# Mutational analysis of a minibinder against ribosomal RNA small subunit methyltransferase G

A binder at this site must cover nonpolar side chains and exposed loop backbone while accommodating the charged residues, mostly arginine and lysine, that lie among them. The target is ribosomal RNA small subunit methyltransferase G from Bacillota, and the binder is a helical miniprotein of 82 residues. All structures and binding effects described here are computed, not measured.

Target sequence: MSKEEFIELLKNKGIILSDKQIEQFDKYFKLLVEWNEKMNLTAITDEESVYLKHFYDSITIAFDFEFASQSIVDVGAGAGFPSIPLKIIYPDLKVTIVDSLTKRITFLNHLFGALELTNCKAISARAEEYAKENREKCDVVMARAVARLNILDELCLPLVKVGGYFLSLKGLKADEELNEAKKGIGILGGKVGSVNDFTLTNDNHRSNIIIKKVKATPNKYPRMFAKIKKQPL

Starting binder sequence: MSFEDAMFIFGKRMKEMIREVASYPVRDREEIVELMEREAKALFEEHGVEYLEDEFDRRAIFFFADHVDEMEEALLRALRRQ

Folding the sequences together gives this model.
Amino acid sequence: MSKEEFIELLKNKGIILSDKQIEQFDKYFKLLVEWNEKMNLTAITDEESVYLKHFYDSITIAFDFEFASQSIVDVGAGAGFPSIPLKIIYPDLKVTIVDSLTKRITFLNHLFGALELTNCKAISARAEEYAKENREKCDVVMARAVARLNILDELCLPLVKVGGYFLSLKGLKADEELNEAKKGIGILGGKVGSVNDFTLTNDNHRSNIIIKKVKATPNKYPRMFAKIKKQPL
Amino acid sequence: MSFEDAMFIFGKRMKEMIREVASYPVRDREEIVELMEREAKALFEEHGVEYLEDEFDRRAIFFFADHVDEMEEALLRALRRQ
């Protein structure tokens, strides 16, 4: 995906980038490649793949969810995906990234300054421990992860206030994972709102899942991480 | 060498390791992840670093997200060979 194609495809979805936003994405790409020489931020470093598989991919959730000024917790965002591309487009978002790798936090703090992003912070923490201390405080929780949905639900749903949302960005078809997670989503206070299956312009499969928080999560969740992984709900 | 240093070495090798583990007859993404966890344990031991399963698992469940396309591509290739 060229930069010009990225701009045009977003325009077709009703997202018109300002000159500043275009420059922010260009600087993001340059910083990502530069810092990736000294730490492992991503396996994807050519410009066209970064624009497709990181920037555009992260933004696809905005085609099915209305962002404005929500408070967002992004769990395990790595080099800032999916939340920072969305923050560039929706500058009034309040983003907290939670990642356990301190070297990634160092990159993210540099990125926030370089892109002039306000109301962004990165916290070095374990996901389940952060959830215990920050129960039901955010409007939206996001995760782009390989882990199965029933694991992600217990890590993420406790963070979301009633009436808020968990947005799960999956790289594989979600049908089997949704079927196995349905009971646990209900226990955790969630309800599946939508499942949006699609392919990126280069045949990579994606599934964006929107889960509404419809009631409070019982206080016993999240359980200890070892229990979550070995006996997911 | 620290646990964090071993994690960074593992991260650098993930793309190659995904291709290597998918040379086996894997059936789904979970089998690729299980083989990757075994390779991570072997890598930690090779460098004299204690493999702490809970610490690895907490990081790994989000850490693989940047490699989802490599995993899908590797899985599809493995399924065609079966």
């Amino acid at each position: 995906m060229s930069k010009e194609e990225f701009i045009e495809l977003l325009k077709n979805k009703g997202i018109i980038l300002s000159d500043k936003q275009i420059e922010q994405f260009d600087k993001y790409f340059k910083l990502l490649v530069e810092w990736n020489e000294k730490m492992n931020l991503t396996a994807i470093t050519d410009e066209e793949s970064v624009y497709l598989k990181h920037f555009y991919d992260s933004i696809t959730i905005a085609f099915d969810f209305e962002f404005a000024s929500q408070s967002i917790v992004d769990v395990g965002a790595g080099a800032g995906f999916p939340s920072i591309p969305l923050k560039i487009i929706y500058p009034d978002l309040k983003v907290t990234i939670v990642d356990s790798l301190t070297k990634r936090i160092t990159f993210l703090n540099h990125l926030f300054g370089a892109l002039e992003l306000t109301n962004c912070k990165a916290i070095s923490a374990r996901a389940e421990e952060y959830a215990k201390e920050n129960r039901e405080k955010c409007d939206v929780v996001m995760a782009r992860a390989v882990a199965r949905l029933n694991i992600l639900d217990e890590l993420c749903l406790p963070l979301v206030k009633v009436g808020g949302y968990f947005l799960s960005l999956k790289g594989l078809k979600a049908d089997e994972e949704l079927n196995e997670a349905k009971k646990g989503i209900g226990i955790l206070g969630g309800k599946v709102g939508s499942v949006n299956d699609f392919t990126l312009t280069n045949d990579n499969h994606r599934s964006n899942i929107i889960i509404k928080k419809v009631k409070a999560t019982p206080n016993k969740y999240p359980r200890m991480f070892a229990k979550i992984k070995k006996q997911p709900l | 060498m620290s646990f964090e240093d071993a994690m960074f070495i593992f991260g650098k090798r993930m793309k190659e390791m995904i291709r290597e583990v998918a040379s086996y007859p894997v059936r789904d993404r979970e089998e690729i992840v299980e083989l990757m966890e075994r390779e991570a344990k072997a890598l930690f031991e090779e460098h004299g670093v204690e493999y702490l399963e809970d610490e690895f698992d907490r990081r790994a469940i989000f850490f693989f997200a940047d490699h989802v396309d490599e995993m899908e591509e590797a899985l599809l290739r493995a399924l065609r060979r079966q």

Each round makes one mutation in the parent, the best binder so far, and compares the variant with it.

(1) I61M, in binder helix 3, is predicted to be neutral, and the starting design remains the parent. Ile61 rests against target Ala147 and Phe225 and forms a backbone-to-backbone hydrogen bond with Ala147. Methionine keeps both packing partners and reaches target Leu155, while the hydrogen bond shifts to Val146. The extra reach brings no evident advantage.

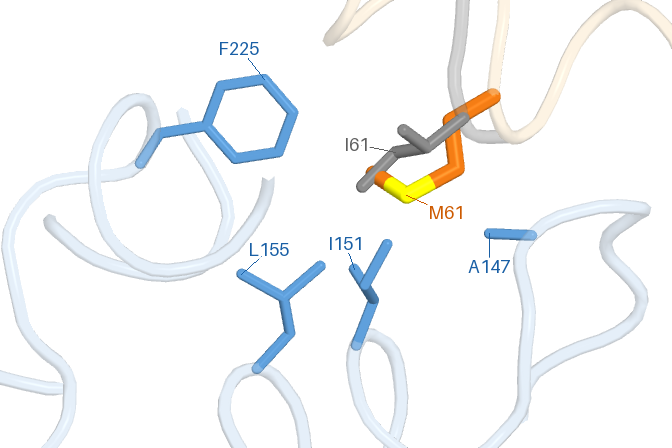
I61M, with the old side chain in gray, the new one in orange, and target Ala147, Ile151, Leu155 and Phe225 in blue. In every panel, a dashed line is a polar contact in that particular model; only those that persist from model to model count as bonds in the text.

(2) D66V ranks far worse and is discarded. Asp66, in helix 3, forms a salt bridge with target Arg144, whereas the valine variant cannot be placed reliably on the target. A likely cause is the loss of a carboxylate from polar surroundings, where a valine side chain can neither pair with a charge nor accept hydrogen bonds.

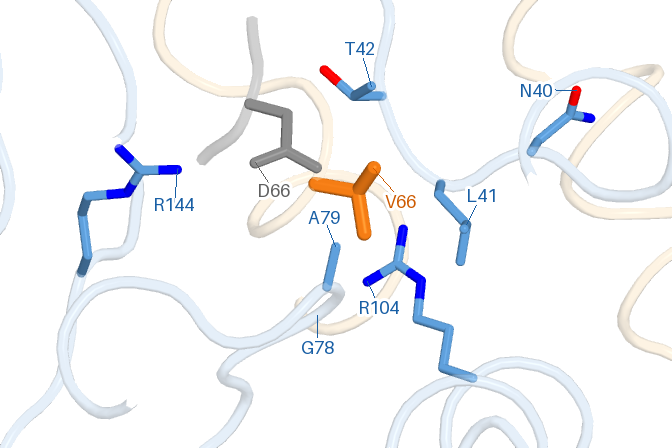
D66V laid onto the parent's pose, with nearby target residues including Thr42, Arg104 and Arg144.

(3) With L43F, predicted affinity decreases, so leucine stays. Leu43 lies in binder helix 2 and makes no consistent contact with the target, and the variant's binding mode is uncertain. Interface contacts do not explain this result.

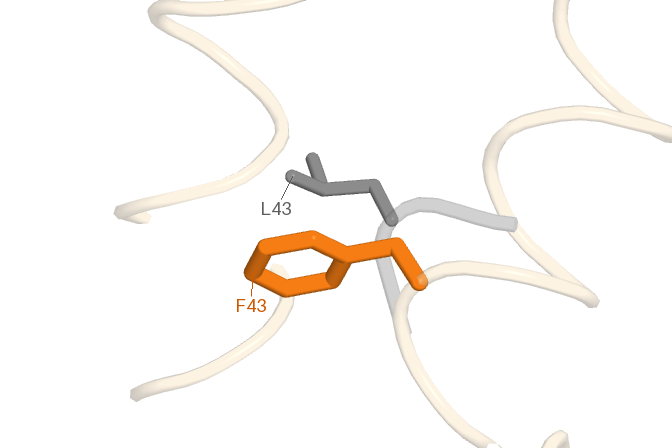
L43F, with no target residue close enough to be drawn.

(4) E53W is predicted to be strongly deleterious and is not kept. Glu53, in helix 3, only grazes target Lys230, and no dependable complex emerges with tryptophan. So slight a contact hardly accounts for the effect, although exchanging an acid for a bulky ring near target lysines may contribute.

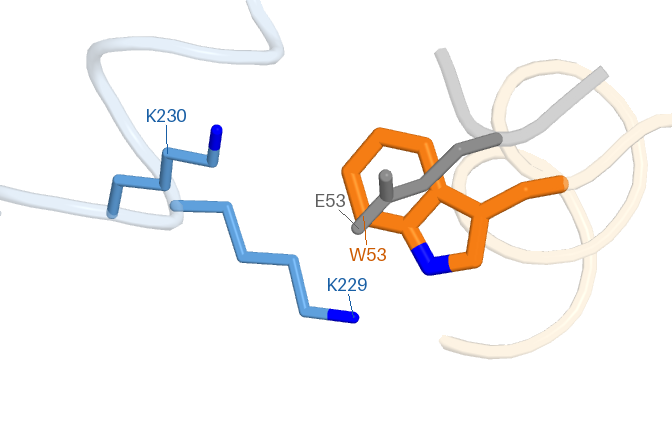
E53W beside target Lys229 and Lys230.

(5) The D57M variant is predicted to bind more weakly and is set aside. Asp57, in helix 3, lies against target Phe225 and Lys229 and forms a salt bridge with the lysine. Methionine leaves the binder without a well-defined placement, which suggests that nonpolar bulk cannot substitute for the charge pair.

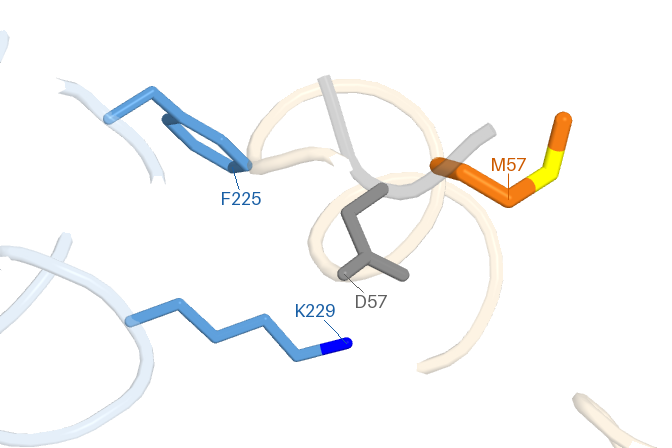
D57M laid onto the parent's pose, beside target Phe225 and Lys229.

(6) F62L gives much lower predicted affinity, and phenylalanine is retained. From helix 3, Phe62 fits among target Val75, Gly76, Ala145, Leu152 and Leu155. The variant's position is unresolved. Leucine is also hydrophobic, so this pocket probably depends on the size and flat shape of the ring.

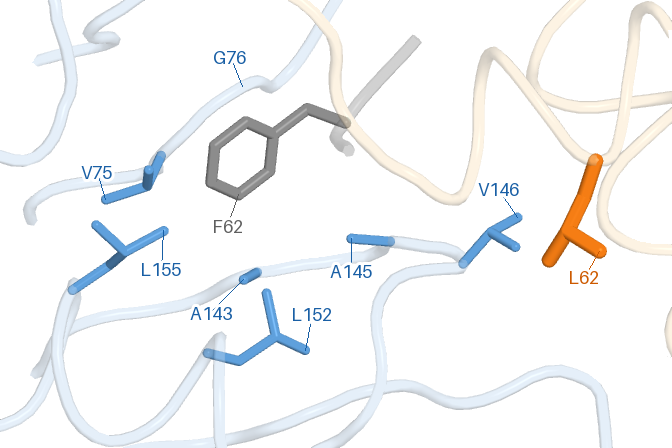
F62L laid onto the parent's pose, among target residues including Val75, Gly76, Ala145, Leu152 and Leu155.

(7) I61L ranks about level with the parent, which keeps Ile61. Leucine preserves the contacts with target Ala147 and Phe225 and, like methionine, moves the backbone hydrogen bond from Ala147 to Val146. The position appears to accept similarly sized nonpolar side chains regardless of branching.

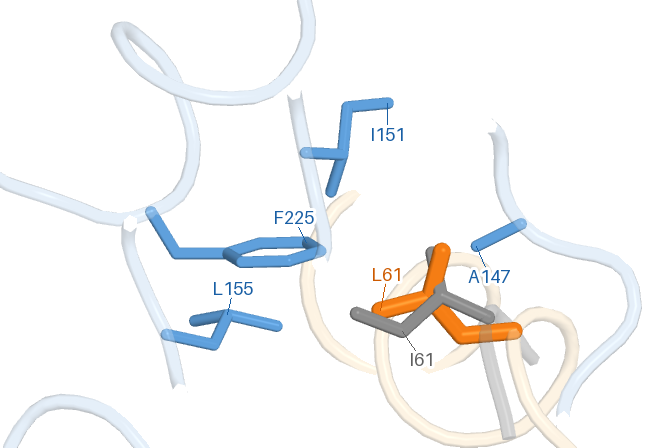
I61L with target Ala147, Ile151, Leu155 and Phe225.

(8) D57G is predicted to be deleterious and is dropped. Glycine has no side chain to meet target Phe225 or Lys229, and the modelled complex is unreliable. It may also loosen the helix, but the simplest explanation covering both this mutation and D57M is loss of the salt bridge.

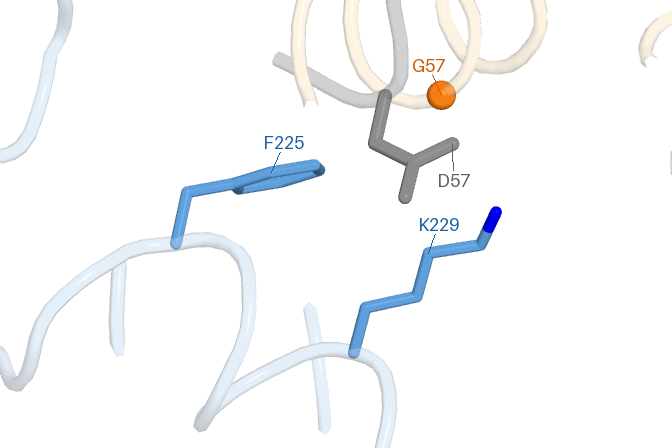
D57G beside target Phe225 and Lys229.

(9) Predicted affinity decreases sharply with D54V, leaving the parent unchanged. Asp54, in helix 3, makes only marginal contact with target Phe225 and Ala226, and the variant has no clear binding mode. These contacts leave the large effect unexplained. Lost negative charge and valine's poor fit to helices are both possible causes.

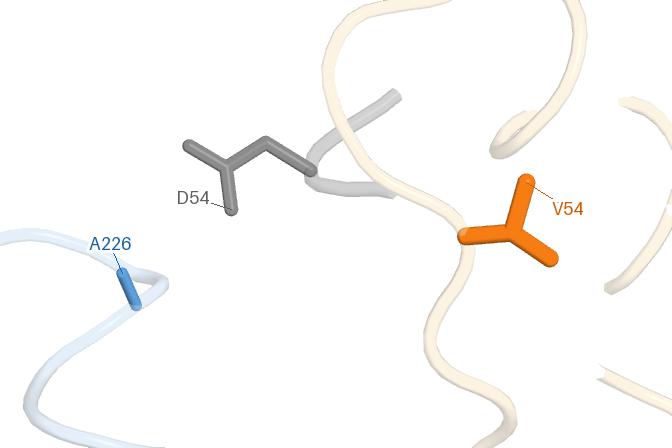
D54V laid onto the parent's pose, near target Ala226.

(10) R58E ranks far better and becomes the parent. Arg58, in helix 3, forms a salt bridge with target Glu128 but sits close to the positive charge of Arg126. Glutamate still lies against target Arg126 and Phe225, and it adds hydrogen bonds to Ser100 and the Ala127 backbone. These bonds and the relief of repulsion from Arg126 apparently outweigh having an acid near Glu128. Elsewhere, binder Glu4 gains contact with target Leu101 and hydrogen bonds to Thr102. Binder Phe8 loses its backbone hydrogen bond to target Asn40, and binder Glu30 no longer packs against target Arg148.

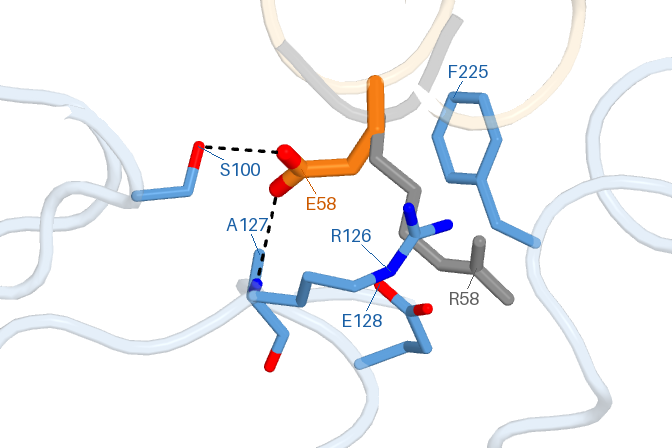
R58E with target Ser100, Arg126, Ala127, Glu128 and Phe225.

(11) R59N lowers predicted affinity relative to the new parent and is not adopted. Arg59, in helix 3, lies along target Ser100 and Leu101, near the like charge of Arg126. Asparagine avoids that repulsion, keeps the Leu101 contact and hydrogen-bonds to Ser100. Elsewhere, binder Met71 loses contact with target Val146, and binder Arg29 is no longer near target Lys170. Arginine's long side chain may cover this loop better than a short polar one.

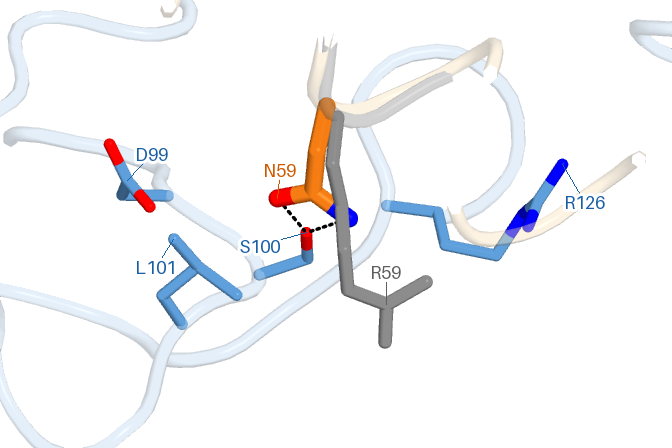
R59N with target Asp99, Ser100, Leu101 and Arg126.

(12) The E55V variant is predicted to bind much more weakly and is rejected. Glu55, in helix 3, only brushes target Arg126 in this parent, although the two form a salt bridge in the starting design. With valine, the binder cannot be positioned with confidence. Attraction to Arg126 may matter more than the light contact implies.

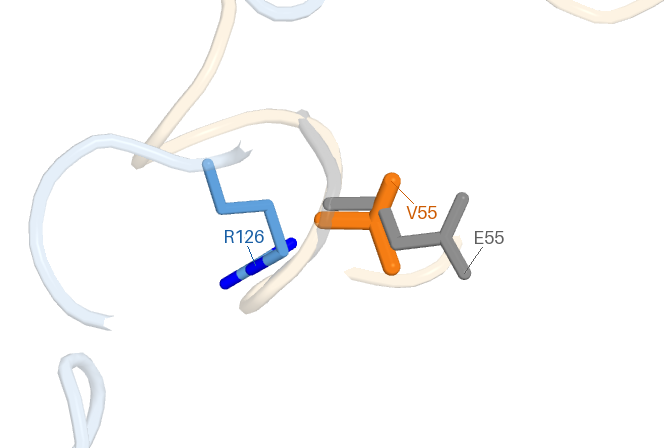
E55V near target Arg126.

(13) R59E ranks far worse, so Arg59 stays. Glutamate keeps the contact with target Leu101, hydrogen-bonds to Ser100 and forms a salt bridge with Arg104, but it also approaches the negative Asp99. Contacts from binder helix 1 shift toward target Lys38 and Asn40, with packing lost at Leu101, Thr102 and Lys103. As with asparagine, losing arginine's length may be costly, and repulsion from Asp99 could explain the larger penalty.

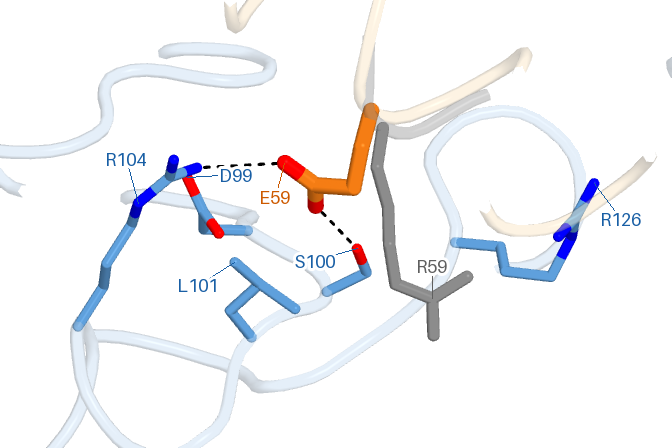
R59E with target Asp99, Ser100, Leu101, Arg104 and Arg126.

(14) H67W is predicted to be beneficial and is carried forward with R58E. His67, in helix 3, touches only target Ala43, whereas tryptophan extends across Asn40, Leu41, Thr42 and Ala43. The larger ring plausibly helps by burying more of this loop. Binder Met7 also gains contact with target Leu101, while binder Phe8 meets target Arg104 and recovers its backbone hydrogen bond to Asn40. Binder Arg29 loses its contact with target Leu172, its salt bridge with Glu177 and its proximity to Lys170.

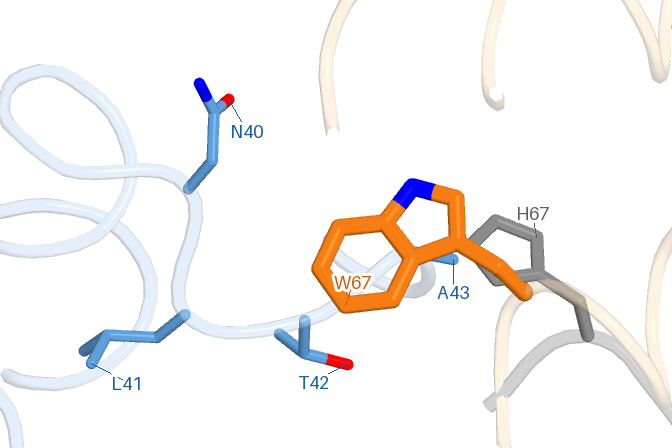
H67W with target Asn40, Leu41, Thr42 and Ala43.

(15) F63L leaves predicted affinity essentially unchanged, and the parent stands. Phe63, in helix 3, contacts target Asn40, Leu41, Leu101 and Arg104, and leucine keeps all but Leu41. In binder helix 1, the backbone hydrogen bond to target Asn40 passes from Phe8 to Met7, and some packing contacts rearrange. Unlike position 62, this position seems not to need an aromatic ring.

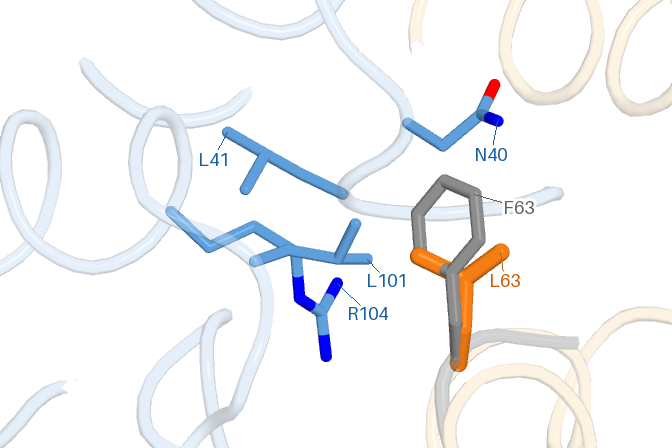
F63L with target Asn40, Leu41, Leu101 and Arg104.

The best design overall carries R58E and H67W. It ranks far better than the starting design, and its interface is predicted with confidence.

Final binder sequence: MSFEDAMFIFGKRMKEMIREVASYPVRDREEIVELMEREAKALFEEHGVEYLEDEFDERAIFFFADWVDEMEEALLRALRRQ

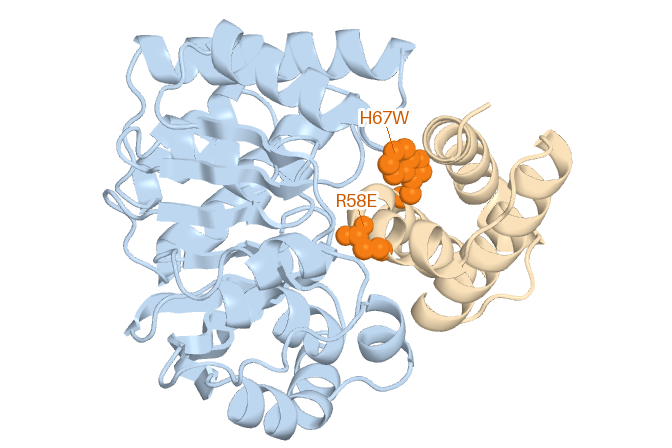
The final complex, with the target in pale blue, the binder in pale orange and the R58E and H67W side chains as orange spheres.

The predictions favor a binder whose helix 3 combines fitted nonpolar side chains with well-placed acids. Position 62 prefers phenylalanine to leucine in the pocket by target Val75, Gly76 and Ala145, and position 67 prefers tryptophan to histidine along the target loop from Asn40 to Ala43. Position 61 accepts isoleucine, leucine or methionine, and position 63 accepts phenylalanine or leucine.

Among the acids, binder Glu58 is favored beside target Arg126, with hydrogen bonds to Ser100 and the Ala127 backbone. In the final model, binder Asp54 and Glu55 also pair with target Arg126, binder Asp57 pairs with target Lys229, and binder Asp66 hydrogen-bonds to target Thr42, His54 and the Ala43 backbone. The predictions argue against nonpolar replacements for the acids at binder positions 53, 54, 55, 57 and 66, and against phenylalanine at position 43. Negative charge is not favored everywhere, however: binder position 59, near target Asp99, prefers arginine to asparagine and especially to glutamate.